# A minibinder against a Streptomyces HNH endonuclease

The target was an HNH endonuclease from Streptomyces.

Target sequence: MTDPESISSVAYPRAAGTPTPLVPWQSLAADPSTAARYEAKVYRGGPTDCHWWLGAISDSGHGKIRAGSRPAGTSRVVSAHVLGWAIHHGTDALRGGAVVIRHICDETSCQNPEHWMAGDRLQNILDFQARRNLSGHALADVRGPAGRAVAVRDAILAAAPGREADAIAAALAAGHPSGDHQDALW

Starting binder sequence: RRREYSPEFERAARAAWRAANETAALVGEPLYSYDEFVDEFVEGFGANITIDDLNELADDFRADIEEAR

The two are predicted to dock like this:
Amino acid sequence: MTDPESISSVAYPRAAGTPTPLVPWQSLAADPSTAARYEAKVYRGGPTDCHWWLGAISDSGHGKIRAGSRPAGTSRVVSAHVLGWAIHHGTDALRGGAVVIRHICDETSCQNPEHWMAGDRLQNILDFQARRNLSGHALADVRGPAGRAVAVRDAILAAAPGREADAIAAALAAGHPSGDHQDALW
Amino acid sequence: RRREYSPEFERAARAAWRAANETAALVGEPLYSYDEFVDEFVEGFGANITIDDLNELADDFRADIEEAR
């Protein structure tokens, strides 16, 4: 499912009807303070190649971050993976309006640049629907994408040093549908 | 209208709000009312925002204060 936080180049309008300013992605990607803030929230480790978001997680399971600064006129709340795209891949794809940055891994909080692909909204919806029924897949998690992302983040933050990979594995396993190990399959 | 927040959550939200407005004042931009701040930075993030997220947001706005000086 494509949700508002996965749509790449324009922040959604906020309550009270005030128009949301366009996101100055080029300025944000060039800002060392923004990059440092972003990188401080990316956990690189665990049982898979995904990188995990340790900051705020939206209702759709995407990472959220305040980027930029008020003195520079660039302060914006943005999706973490779209900011990560701008930092790692540049901003050209973000100018096109309907472009969406999607997660090939289907982990909505993943910050691994190799797991992102730019695509249009319709293609993202079609890809999501084709994968929903895969057993053991992130899209099958019984907690939904936000519950899954929060569980992994909280497991990393709570783990003793050196135990993060085991904590991530356990957090991922806790969301699996029970159908793969029901005794009545025979 | 909006969810009831615990007193601890409310204190963290107000601390972040004050930091955001101190920065706005330094650069001559309009201040947030508390309700505007909550709509953008608390309700706009969704139900999963935590006290730790609010404290980090406050720290980020405090870094803006230092940049403005």

All structures and effects on binding described here were inferred by computation, not observed in experiments.

## The second helix and its flanking loops

The starting binder served as the initial template. The first design changed glycine 46 to asparagine, in the loop after the second helix, where the glycine had only grazed target Asp59. The predicted consequence for complex formation was a large loss. No reliable pose emerged, leaving no new contacts to interpret, but this turn may need the small size or backbone freedom of glycine.

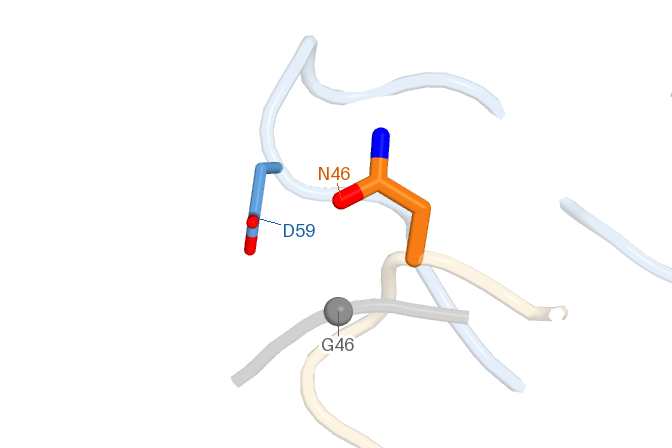
Glycine 46 to asparagine beside target Asp59, with the old side chain gray, the new one orange and target residues blue. Only one of the repeated predictions is pictured each time, with dashes for its possible hydrogen bonds; only those that persist from model to model count as bonds in the text.

The next design combined tyrosine 32 to lysine with glycine 44 to glutamate. Loop residue Tyr32 had made marginal contact with target Arg70, as had Gly44, in the second helix, with target Lys64. With both substitutions, the complex was predicted to be more stable, and this design became the template.

Lys32 only brushed target Tyr12, while Glu44 rested against target Val77 and hydrogen-bonded through its backbone to target Lys64. Binder Ala20 and Val27 also gained contacts with target Arg70. Replacing glycine may have steadied the helix and added contact surface, although the two substitutions were not tested separately.

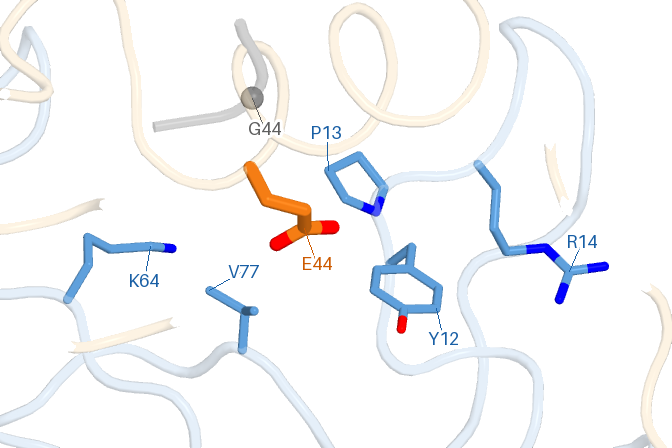
Glycine 44 to glutamate, with target Tyr12, Pro13, Arg14, Lys64 and Val77.

Lysine 32 to tyrosine, a reversion, was then paired with glutamate 44 to isoleucine. The lysine had lain at the edge of target Tyr12, and the glutamate against target Lys64 and Val77. Predicted binding moved downward, so the template was kept. Ile44 still met Val77 but lost the backbone hydrogen bond to Lys64. Tyr32 packed against and hydrogen-bonded to target Arg70, while binder Ala20 and Val27 lost their contacts with it, suggesting that the tyrosine competed with the first helix for this arginine.

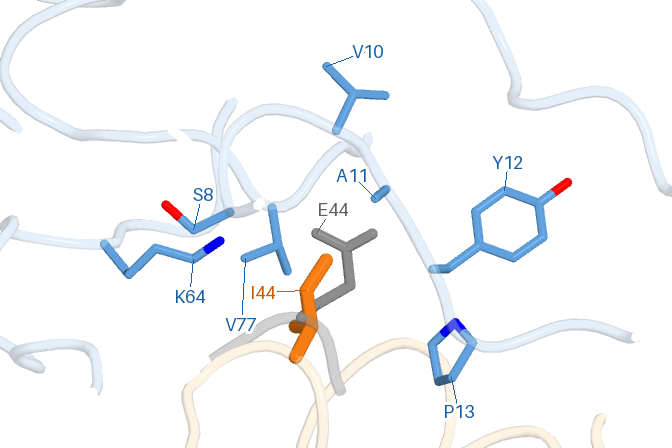
Glutamate 44 to isoleucine, with target residues including Tyr12, Pro13, Lys64 and Val77.

A related design joined lysine 32 to tyrosine with glutamate 44 to valine, replacing the same residues beside target Tyr12, Lys64 and Val77. The modelled effect on binding was detrimental. The contacts changed much as they had with isoleucine, and binder Ala68 also left target Pro71. Valine and isoleucine both branch near the backbone, which suits helices poorly, but the restored tyrosine could equally have caused both losses.

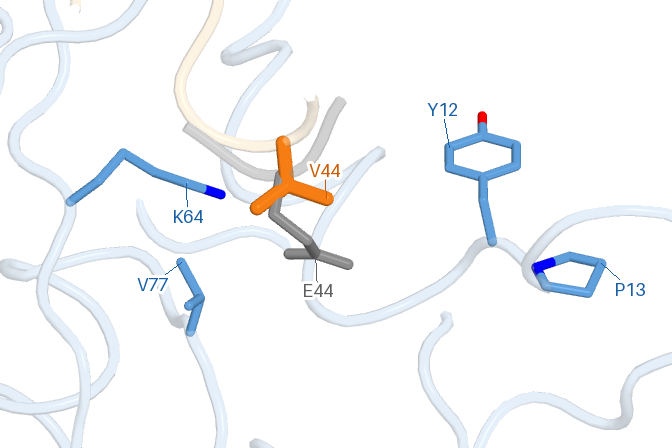
Glutamate 44 to valine, with target Tyr12, Pro13, Lys64 and Val77.

Phenylalanine 37 to histidine and phenylalanine 45 to leucine came together in the second helix. Phe37 had no persistent target contact, whereas Phe45 sat against target Ala56, Lys64 and Val77. The computed consequence for complex formation was a loss, and neither was retained. His37 stayed clear of the target and Leu45 kept the same neighbors. However, the binder shifted, breaking the backbone hydrogen bonds from its Glu44 to target Lys64 and its Ala47 to target Asp59. Either a smaller side chain at 45 or altered internal packing at 37 could have unsettled the helix.

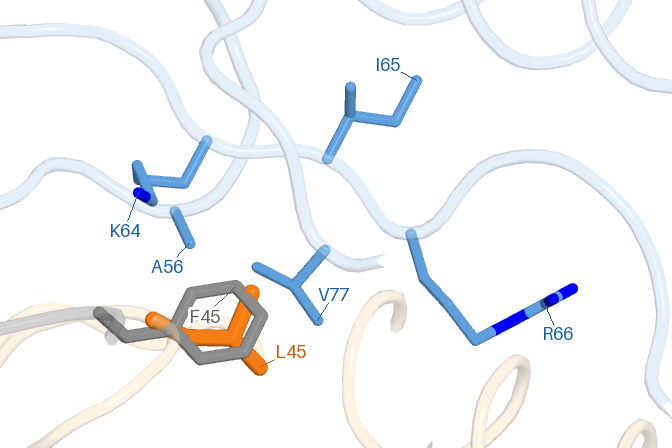
Phenylalanine 45 to leucine, with target Ala56, Lys64, Ile65, Arg66 and Val77.

Another design combined glutamate 43 to leucine with phenylalanine 45 to proline. Glu43 had just reached target Arg14, and Phe45 had covered the patch around target Ala56, Lys64 and Val77. With this pair, the complex was expected to be far less stable, and the template stood. Leu43 found no lasting partner and Pro45 scarcely reached Lys64. The binder moved, bringing its Asn48 against target Ile57 and pulling its Ala20, Thr23 and Val27 off target Arg70. Loss of the aromatic ring seemed the likelier cause, though it was not isolated here.

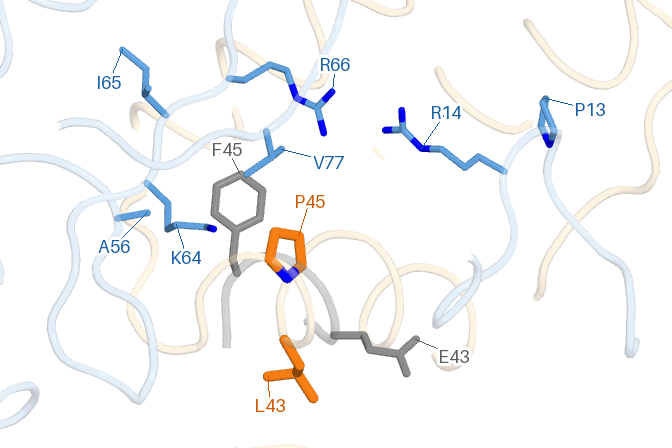
Phenylalanine 45 to proline and glutamate 43 to leucine, with target residues including Arg14, Ala56, Lys64 and Val77.

## The third helix and the loop before it

Glutamate 56 to serine and leucine 57 to methionine were introduced together in the third helix. Glu56 had formed a salt bridge with target Lys41, and Leu57 had leaned on target Arg66. Predicted binding went sharply downward, and the pair was dropped. Ser56, short and uncharged, hardly reached Lys41, while Met57 held no stable target contact. Binder Phe45 and Asn48 found new partners, but the backbone hydrogen bonds from binder Glu44 and Ala47 disappeared. Giving up both a charge pair and nonpolar packing probably outweighed the new contacts.

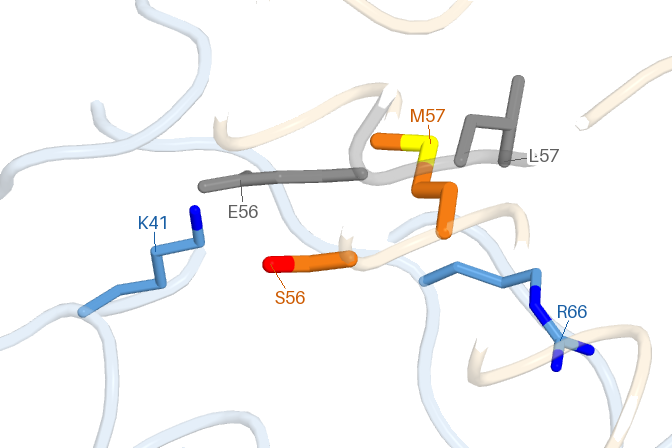
Glutamate 56 to serine and leucine 57 to methionine, with target Lys41 and Arg66.

Threonine 50 to isoleucine altered the loop just before the third helix, where the threonine had lightly touched target Arg153. The computed effect on binding was strongly detrimental. Ile50 settled against target Gly55 in a shifted pose, with binder Asn48 again meeting target Ile57. Binder Glu44, Asp60 and Glu67 lost their hydrogen bonds to target Lys64, Arg66 and Ser69, respectively. Threonine often caps the start of a helix with its hydroxyl, and isoleucine may have removed such a cap or crowded the interface.

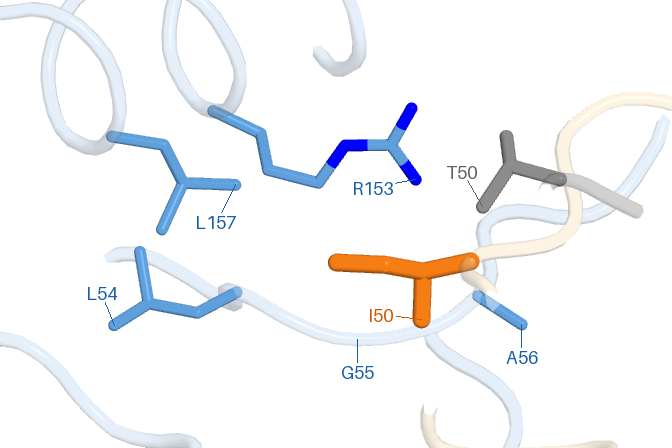
Threonine 50 to isoleucine, with target Leu54, Gly55, Ala56, Arg153 and Leu157.

## Around the end of the second helix

Glutamate 43 to proline replaced the second-helix residue that had skimmed target Arg14. The predicted consequence for complex formation was a gain, and this design became the template, carrying Lys32, Pro43 and Glu44. Pro43 had no consistent target contact. Elsewhere, target Arg70 gained packing from binder Phe61 and lost it from binder Val27. These contacts did not explain the gain. Proline usually disrupts helices, but near the end of this one it may have favored a useful backbone shape.

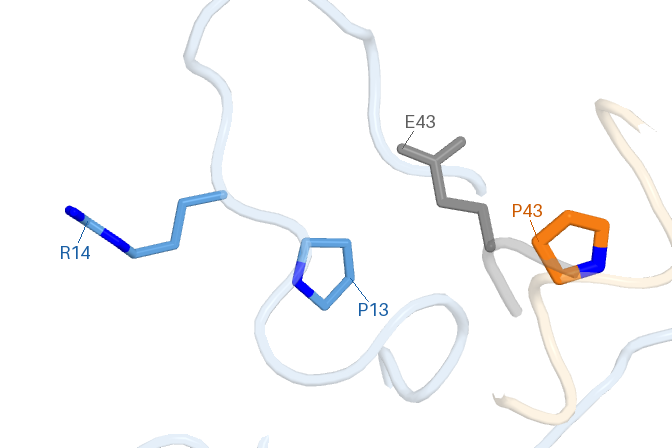
Glutamate 43 to proline, with target Pro13 and Arg14.

Asparagine 48 to histidine changed a loop residue that had rested on target Val150. With histidine there, the modelled complex was less stable, so asparagine stayed. His48 kept the Val150 contact, packed against target Ile57, and made backbone hydrogen bonds to target Ile57 and Arg153. The binder shifted, its Glu40 and Phe41 reaching the target's Tyr12–Pro13 segment, and its Asp60 lost a backbone hydrogen bond to target Arg66. The extra local contacts may have come at the expense of the overall fit.

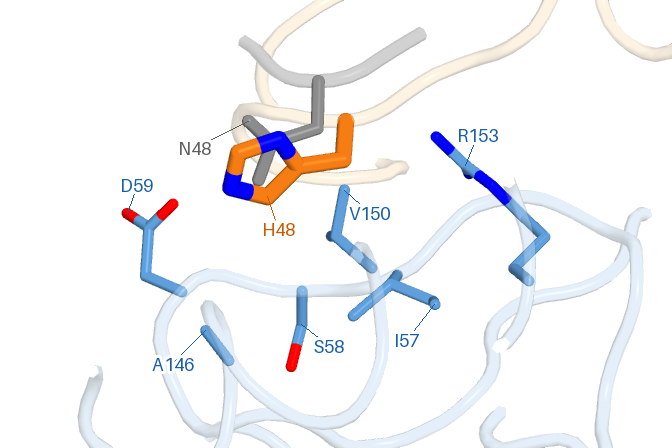
Asparagine 48 to histidine, with target Ile57, Ser58, Asp59, Ala146, Val150 and Arg153.

Phenylalanine 45 to leucine was next tried alone. In this template, the ring contacted target Ala56, Lys64, Ile65 and Val77. The predicted direction of binding was steeply downward, and the substitution was discarded. Leu45 retained only Ala56. Leucine is also hydrophobic, but it apparently could not span this patch as well as a broad, flat ring.

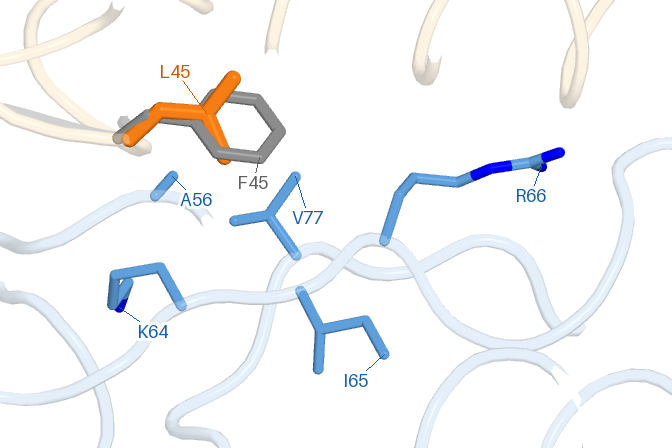
Phenylalanine 45 to leucine as a single substitution, with target Ala56, Lys64, Ile65, Arg66 and Val77.

## Facing the target's strands and adjoining loops

Phenylalanine 61 to tryptophan enlarged a third-helix residue that had lain against target Arg66 and Arg70. The modelled effect on binding was strongly unfavorable. Trp61 kept only Arg66, and the pose changed. Binder Thr23 and Val27 made new contacts with Arg70, while binder Val27 and Glu67 left target Pro71. Aromatic rings often pack well against arginine, but the larger indole probably did not fit this space.

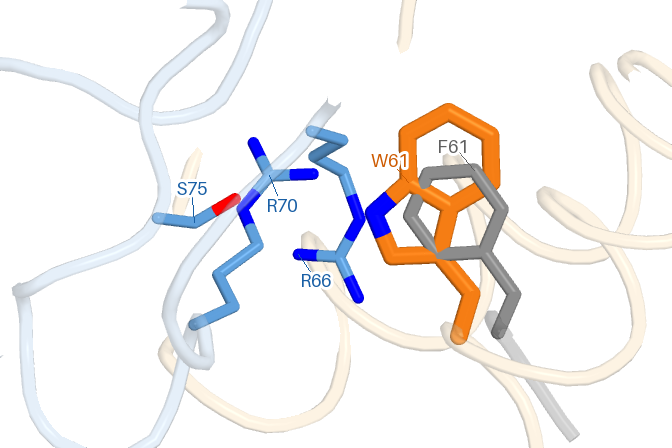
Phenylalanine 61 to tryptophan, with target Arg66, Arg70 and Ser75.

Aspartate 53 to alanine shortened a third-helix side chain that had packed against target Ala56 and hydrogen-bonded to its backbone. The computed consequence for complex formation was a large loss. Ala53 made only faint contact with Ala56. A methyl group cannot accept a hydrogen bond, so the substitution likely removed a polar anchor on the target's loop.

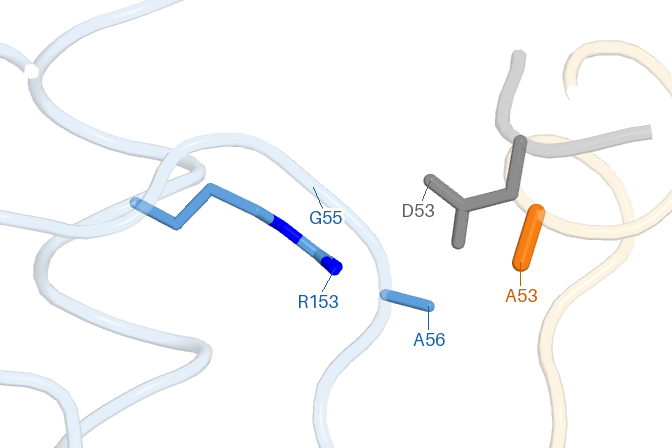
Aspartate 53 to alanine, with target Gly55, Ala56 and Arg153.

Phenylalanine 45 to tyrosine added a hydroxyl to the ring contacting target Ala56, Lys64, Ile65 and Val77. The resulting complex was predicted to be less stable, and the template was unchanged. Tyr45 held all of those neighbors except Ile65. The loss was smaller than with leucine on the same template, suggesting that the ring preserved much of the fit while the hydroxyl was poorly accommodated.

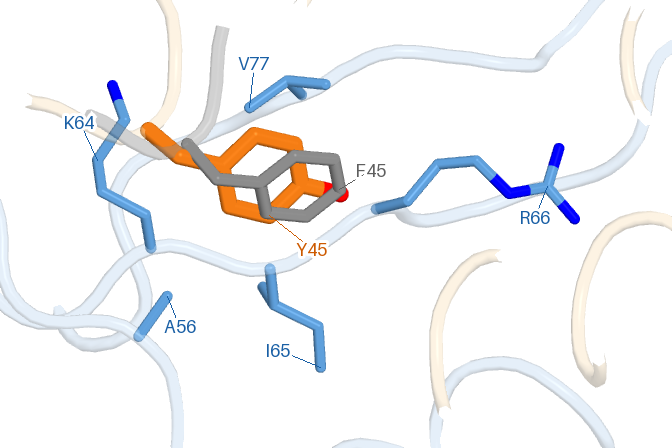
Phenylalanine 45 to tyrosine, with target Ala56, Lys64, Ile65, Arg66 and Val77.

Glutamate 67 to methionine, near the end of the third helix, replaced a residue that had hydrogen-bonded to target Ser69 and touched target Pro71. Computed binding moved downward. Met67 lay against Ser69 without the hydrogen bond or the Pro71 contact, and binder Phe61 lost touch with target Arg70. The serine hydroxyl seemed better served by a carboxylate than by a nonpolar chain of similar length.

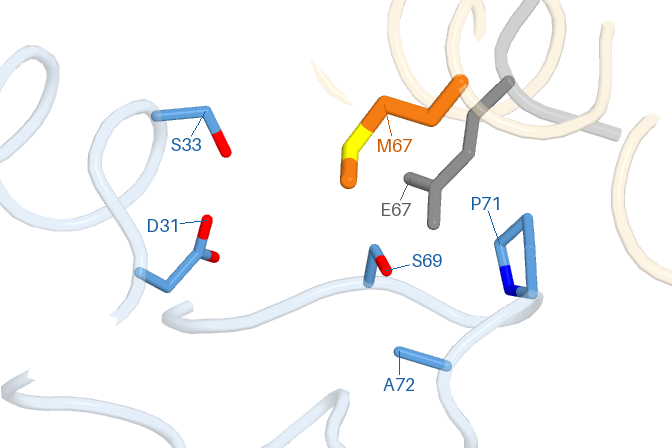
Glutamate 67 to methionine, with target residues including Ser69, Pro71 and Ala72.

Leucine 57 to methionine was then made by itself, at the third-helix position that had packed against target Arg66. Its predicted effect on binding was severely detrimental. Met57 again kept no regular target contact, and the binder shifted. Compact, branched leucine probably supported the arginine better than flexible methionine. This substitution might therefore have sufficed for the earlier loss alongside Ser56, leaving the importance of Glu56 unresolved.

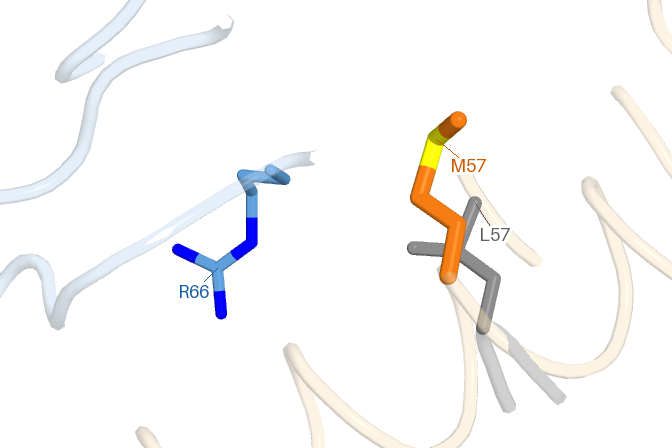
Leucine 57 to methionine, with target Arg66.

Asparagine 48 to aspartate put a negative charge on the loop residue beside target Val150. The predicted consequence for complex formation was a large loss, and the template remained. Asp48 kept Val150, made backbone hydrogen bonds to target Ile57 and Arg153, and formed a salt bridge with Arg153, but it also sat near the like-charged target Asp154.

The binder moved, gaining contacts through its Thr50, Asp53 and Glu56 while its Ala20, Thr23 and Val27 came away from target Arg70 and Pro71. As with histidine, a rearranged loop may have drawn the binder out of position, with charge repulsion possibly adding to the cost.

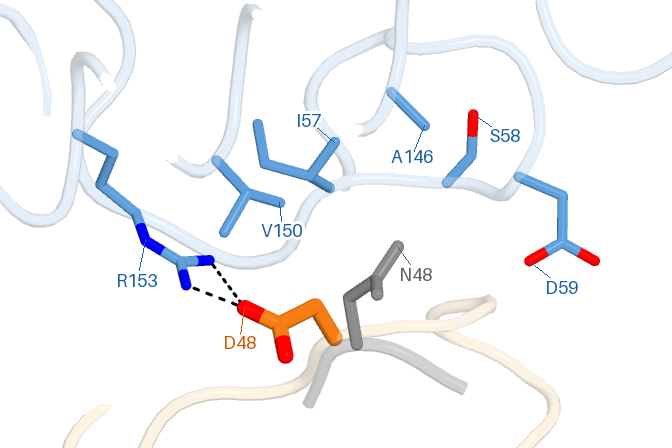
Asparagine 48 to aspartate, with target Ile57, Ser58, Asp59, Ala146, Val150 and Arg153.

## The interface as a whole

The best design carried tyrosine 32 to lysine, glutamate 43 to proline and glycine 44 to glutamate. It was predicted to bind far better than the starting binder, with a confidently modelled interface.

Final binder sequence: RRREYSPEFERAARAAWRAANETAALVGEPLKSYDEFVDEFVPEFGANITIDDLNELADDFRADIEEAR

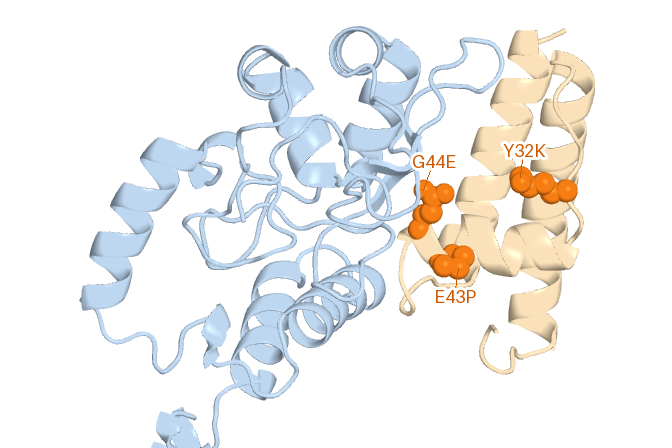
The whole final complex, with the target pale blue, the binder pale orange and side chains differing from the start as orange spheres.

The predictions favored closely fitting nonpolar side chains at three binder positions: Phe45 against target Ala56, Lys64, Ile65 and Val77, Leu57 against target Arg66, and Phe61 against target Arg66 and Arg70. Around them, they favored carboxylates at 53, for the backbone of target Ala56, and at 67, for target Ser69. Binder Glu56, Asp60, Asp64 and Glu29 paired with target Lys41, Arg37, Arg66 and Arg70, respectively, although none was tested alone. The binder's first helix also lay against target Arg70 and Pro71.

At the margins, the predictions favored Lys32 together with Glu44, proline at 43, and keeping Gly46, Asn48 and Thr50 in the connecting loop. They disfavored a smaller or more polar residue at 45, methionine at 57 or 67, a larger ring at 61, and Tyr32 combined with isoleucine or valine at 44. Above all, they favored preserving the binder's position, since every design that shifted the pose had weaker predicted binding, even when it added hydrogen bonds or salt bridges.